Mutating a nanobody against WhiA

The target is the DNA-binding protein WhiA from a Clostridiales bacterium, possibly a single domain of it.

Target sequence: MLVQKYVDGKTARAGNLMLANTDKSVSAAIRQYHDAVTLRDATCGFIGVPKEIKDVAEARIEHADISLDELVERLPEKITKSGLYHRLQKLHELAEKIREEGK

Starting nanobody, numbered sequentially along the chain: QVQLVESGGGLVRPGGSLRLSCAASGSLFNVIFMGWYRQAPGKQRELVARIIANGLTKYADSVKGRFTISRDNAKNAVYLQMNSLKPEDTAVYYCNALEYDGSFNLYWGQGTQVTVSS

Every structure and every effect on binding described here comes from computation, with no experiment behind it.

1. The first step is Phe104→Val in the nanobody's CDR3, where the ring lies against target Pro50, Ile53 and Leu94. The mutation is predicted to boost binding, and this design becomes the incumbent. Valine sits against the target helix at Glu93, Leu94 and Lys97. Binder Phe33 and Leu98 now reach target Ile98, and Phe33 also meets Glu101, although a few contacts lapse, including binder Tyr100's hydrogen bond to Glu52. The smaller side chain probably lets the nanobody settle closer to this helix.

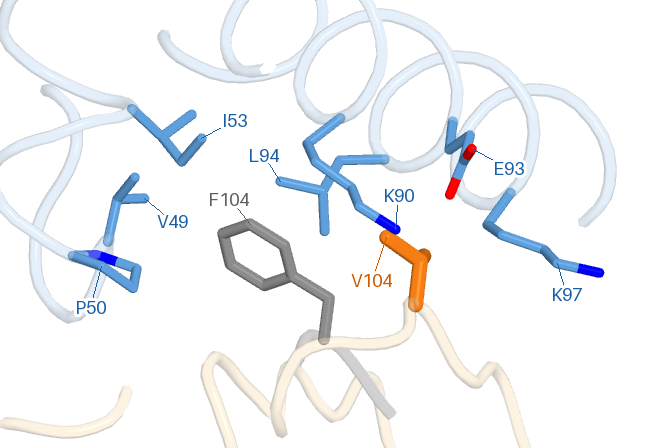
Phe104→Val near target Pro50, Ile53, Glu93, Leu94 and Lys97, with the old side chain gray, the new one orange and target residues blue. Here and below, any dashes link polar atoms that lie close in one sampled model; a bond that most other predictions lack is treated as absent in the text.

2. Asn96→Arg replaces a CDR3 amide that hydrogen-bonds to target Glu101. The variant scores far below the incumbent, with no reliable pose. Arginine could in principle pair with the glutamate, but may be too long for the space.

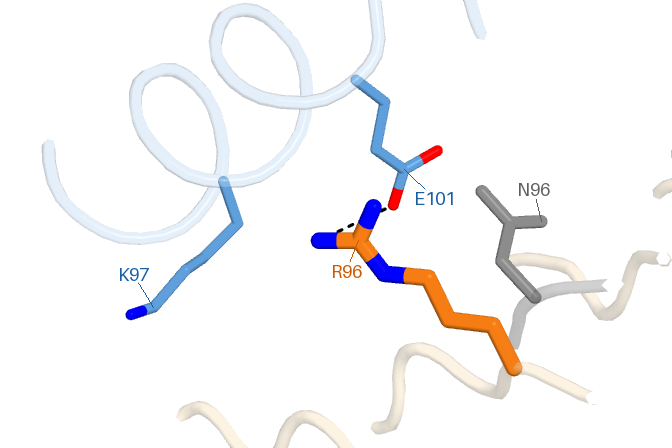
Asn96→Arg, with target Lys97 and Glu101.

3. In CDR3, Leu106→Phe alters a side chain resting on target Lys97. By the model, this nanobody is much less likely to bind, and its placement becomes uncertain. A rigid ring may fit against the lysine's aliphatic stem less well than leucine does.

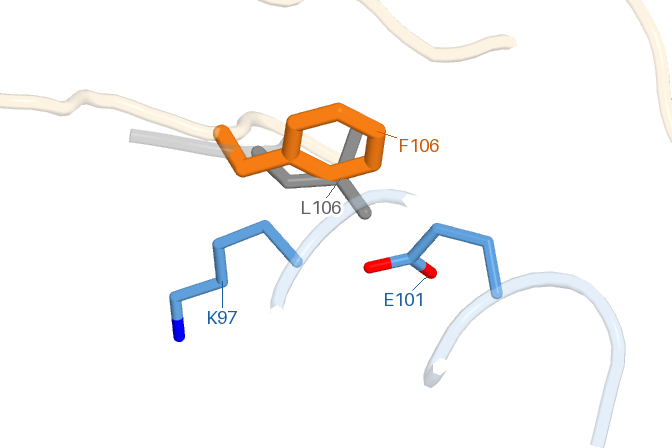
Leu106→Phe beside target Lys97 and Glu101.

4. Leu106→Tyr changes the same contact with target Lys97. It ranks far worse than the incumbent, again without a convincing complex. The hydroxyl rescues nothing, which points to aromatic bulk or shape as the shared problem.

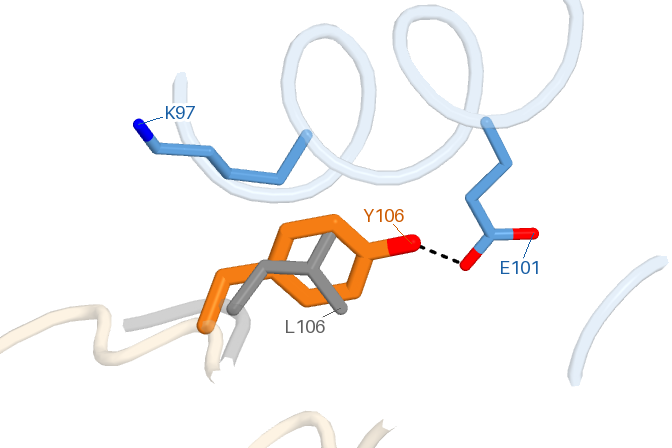
Leu106→Tyr beside target Lys97 and Glu101.

5. Phe33→Asn removes a CDR1 ring that spans target Thr43, Ile98 and Glu101. A large drop in binding is predicted, and no dependable pose emerges. A short polar amide presumably cannot bridge the two helices that carry these residues.

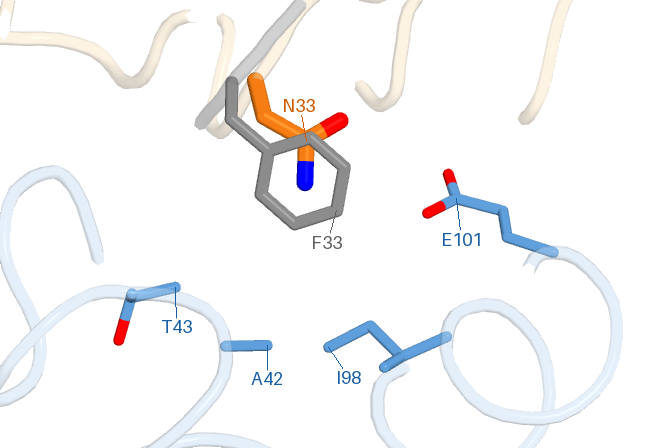
Phe33→Asn among target Ala42, Thr43, Ile98 and Glu101.

6. Next door, Ile32→Gln changes a residue that only grazes target Thr43, Ile47, Gly48, Val49 and Leu94. The design scores far below the incumbent and cannot be placed with confidence. Such light contacts hardly explain this; perhaps isoleucine shapes CDR1, or glutamine dislikes the largely nonpolar surroundings.

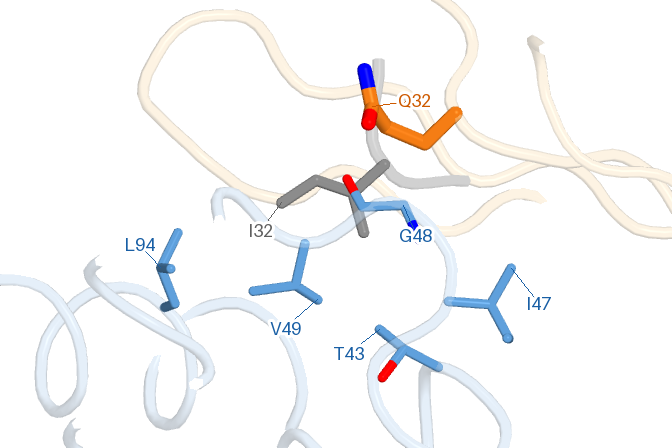
Ile32→Gln, with target Thr43, Ile47, Gly48, Val49 and Leu94.

7. Ile52→Leu moves the branch point of a CDR2 side chain lying on target Thr43 and Ile47. The model finds this version more likely to bind, so it takes over as the incumbent. Leucine keeps both contacts and adds target Cys44, while binder Ile32 regains its contact with Gly48. Shape is the likely reason, since size and hydrophobicity hardly change.

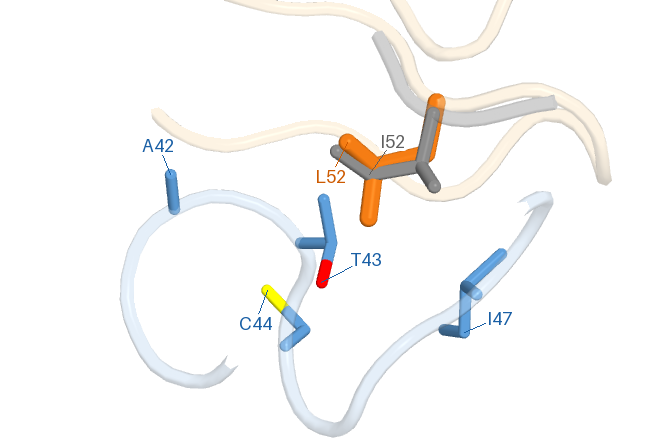
Ile52→Leu against target Ala42, Thr43, Cys44 and Ile47.

8. Ala53→Leu enlarges a CDR2 residue that just brushes target Ile47 and Gly48. It ranks worse than the incumbent. Leucine does pack against Gly48, so the contacts alone do not account for the decline; the bulk may crowd the target loop.

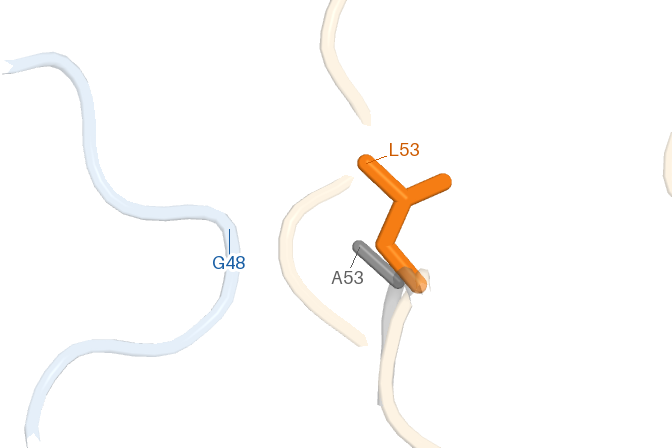
Ala53→Leu next to target Gly48.

9. Asn54→Trp, also in CDR2, replaces a small residue in contact with target Ile47. The mutation is predicted to diminish binding sharply, leaving the pose unresolved. The indole may be too large here, or the CDR2 turn may depend on backbone angles that asparagine adopts more readily.

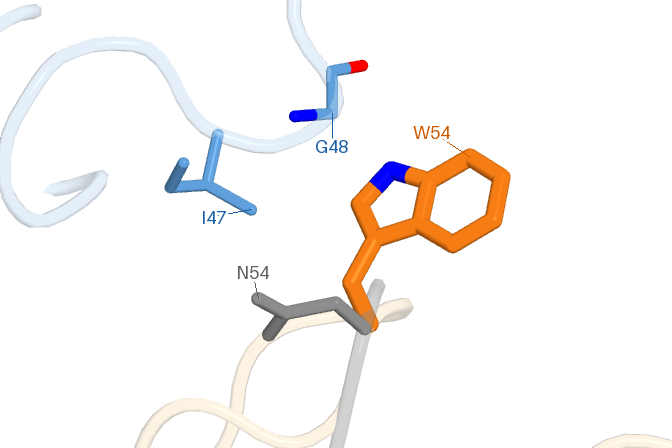
Asn54→Trp near target Ile47 and Gly48.

10. Asn96→Tyr returns to the hydrogen bond with target Glu101. The result scores far below the incumbent and gives no trustworthy pose. Tyrosine and arginine can both donate hydrogen bonds, so their common liability is probably size.

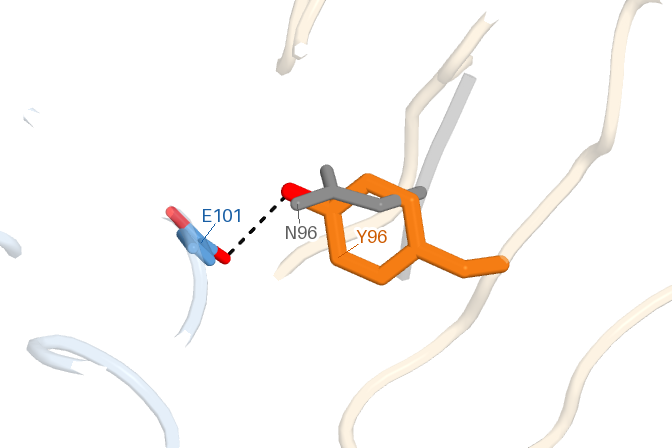
Asn96→Tyr facing target Glu101.

11. Leu98→Pro changes the CDR3 residue that covers target Leu94 and Ile98. Binding becomes much less likely, by the model, with no clear docking position. Proline shortens the hydrophobic reach and also restricts the backbone, and either could be responsible.

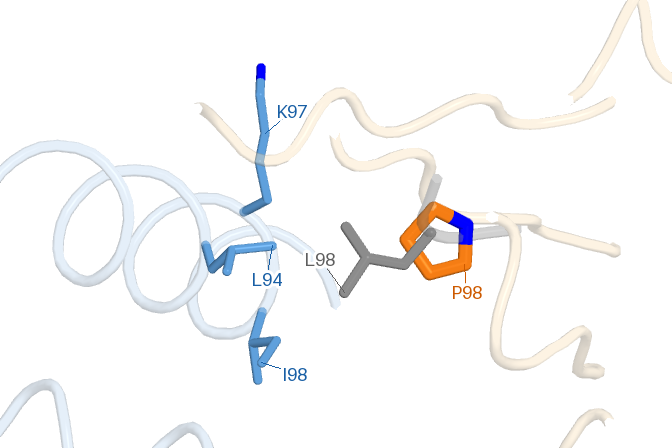
Leu98→Pro laid onto the earlier design's pose, with target Leu94, Lys97 and Ile98.

12. At the end of CDR2, Lys58→Ile replaces a side chain that hydrogen-bonds to the backbone of target Asp41 and leans on Cys44. This ranks better and is carried forward as the incumbent. Isoleucine keeps only the Cys44 contact. The hydrogen bond appears dispensable, and a compact nonpolar group may suit the cysteine better than a flexible charged one.

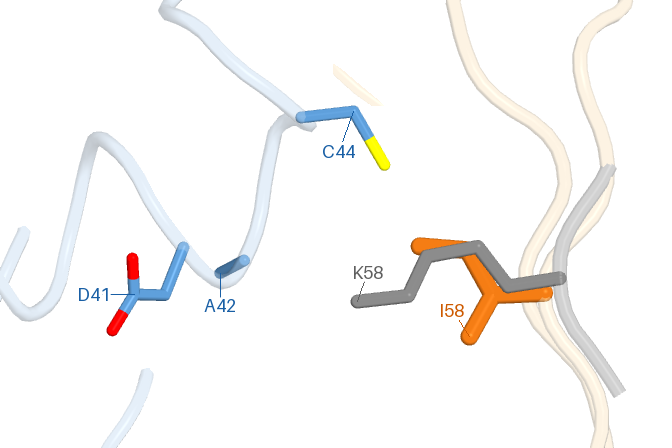
Lys58→Ile, with target Asp41, Ala42 and Cys44.

13. Arg50→Phe in CDR2 takes out a residue that hydrogen-bonds to the backbone of target Ala42 and forms a salt bridge with Glu101. The variant ranks far worse, and the model settles on no firm pose. Phenylalanine can make neither interaction, so a polar link between two target helices is presumably lost.

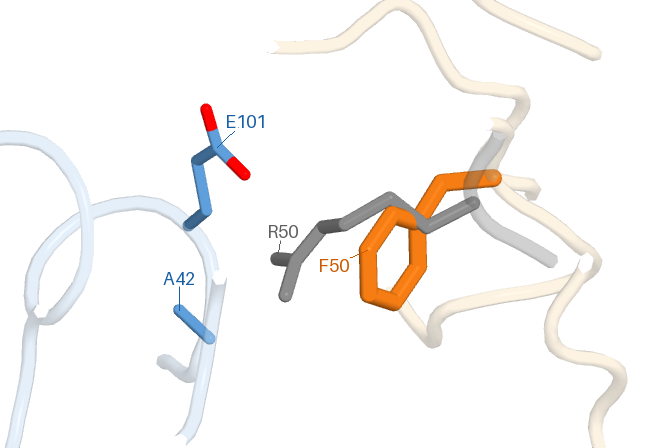
Arg50→Phe between target Ala42 and Glu101.

14. Phe33→Val revisits the CDR1 ring lying across target Thr43, Ile98 and Glu101. It is predicted to diminish binding greatly. Valine makes no consistent target contact and binder Arg50 loses its bond to Ala42; new contacts from binder Arg45, Leu98 and Leu106 do not compensate. Together with the asparagine result, this suggests that the position needs the ring's reach as well as its hydrophobicity.

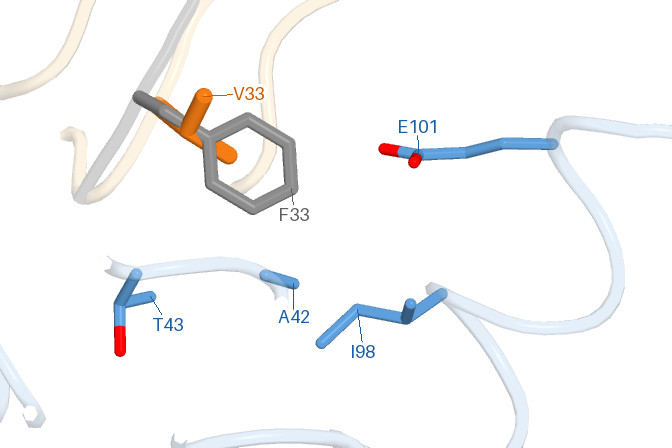
Phe33→Val among target Ala42, Thr43, Ile98 and Glu101.

15. Tyr100→Asp changes a CDR3 residue that packs against target Pro50, Ile53 and Lys90 and, in the incumbent, hydrogen-bonds to Glu52. The design scores below the incumbent. Aspartate forms a salt bridge with Lys90 but gives up the other three partners. Despite a few gains nearby, binder Leu98 leaves target Leu94, and binder Gly102 loses its backbone hydrogen bond to Lys90. One charge pair seems a poor trade for the ring's broad coverage.

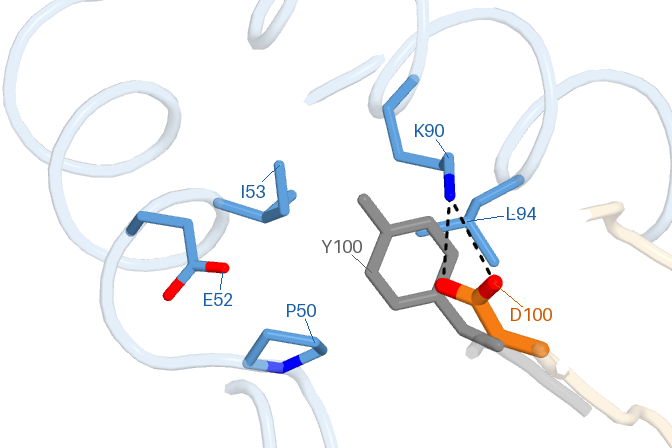
Tyr100→Asp, with target Pro50, Glu52, Ile53, Lys90 and Leu94.

16. Val104→Phe restores the original CDR3 residue where valine touches target Glu93 and Leu94. It ranks far worse than the incumbent. The ring returns to target Pro50, Ile53 and Leu94, and its backbone hydrogen-bonds to Lys97, but binder Phe33 and Leu98 lose Ile98, and Phe33 loses Glu101. These are the contacts gained in step 1, supporting the idea that bulk here holds the neighbors off the helix.

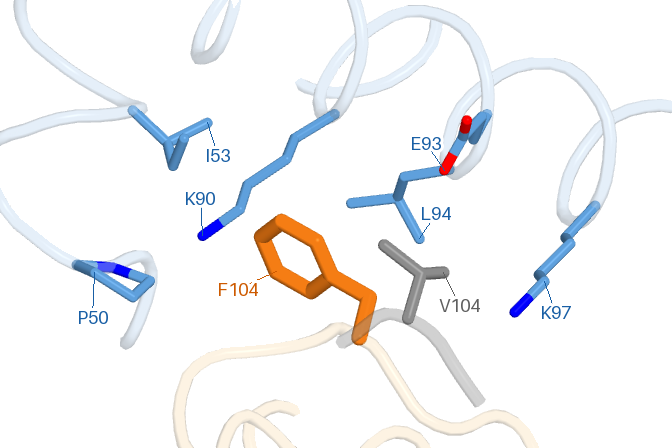
Val104→Phe near target Pro50, Ile53, Glu93, Leu94 and Lys97.

The best design is the incumbent from step 12, Phe104→Val/Ile52→Leu/Lys58→Ile. It ranks far better than the start, and its interface is predicted with confidence.

Final sequence: QVQLVESGGGLVRPGGSLRLSCAASGSLFNVIFMGWYRQAPGKQRELVARILANGLTIYADSVKGRFTISRDNAKNAVYLQMNSLKPEDTAVYYCNALEYDGSVNLYWGQGTQVTVSS

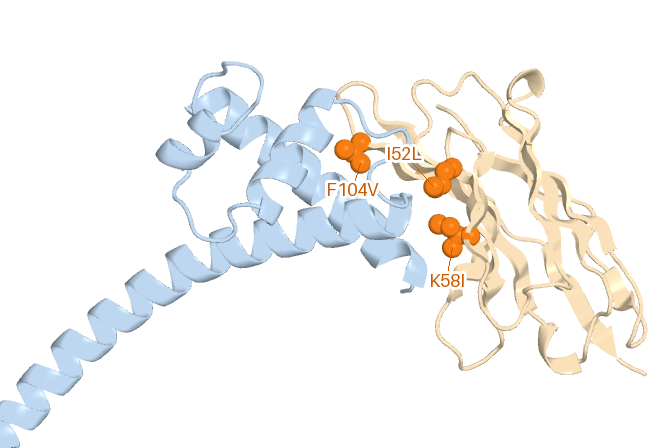
The whole final complex, with the target pale blue, the binder pale orange and the side chains that differ from the start as orange spheres.

Against WhiA, the predictions favor close nonpolar packing on two surfaces. On the target helix bearing Leu94, Lys97 and Ile98, they favor aliphatic binder residues: leucine at 98 and 106, and a small valine at 104. On the stretch from target Thr43 to Gly48, they favor binder Ile32, Leu52 and Ile58, with small residues kept at 53 and 54. Aromatic rings are preferred at binder position 33, which joins the two surfaces, and at 100, where tyrosine covers target Pro50, Ile53 and Lys90.

Target Glu101 is the polar focus, met by binder Arg50, a compact Asn96 and the untested framework residues Tyr37, Arg45 and Trp108. The predictions argue against rings at binder positions 104 and 106, bulk at 53, 54 and 96, glutamine at 32, proline at 98, shrinking Phe33 or Tyr100, and giving up the polar contacts of Arg50.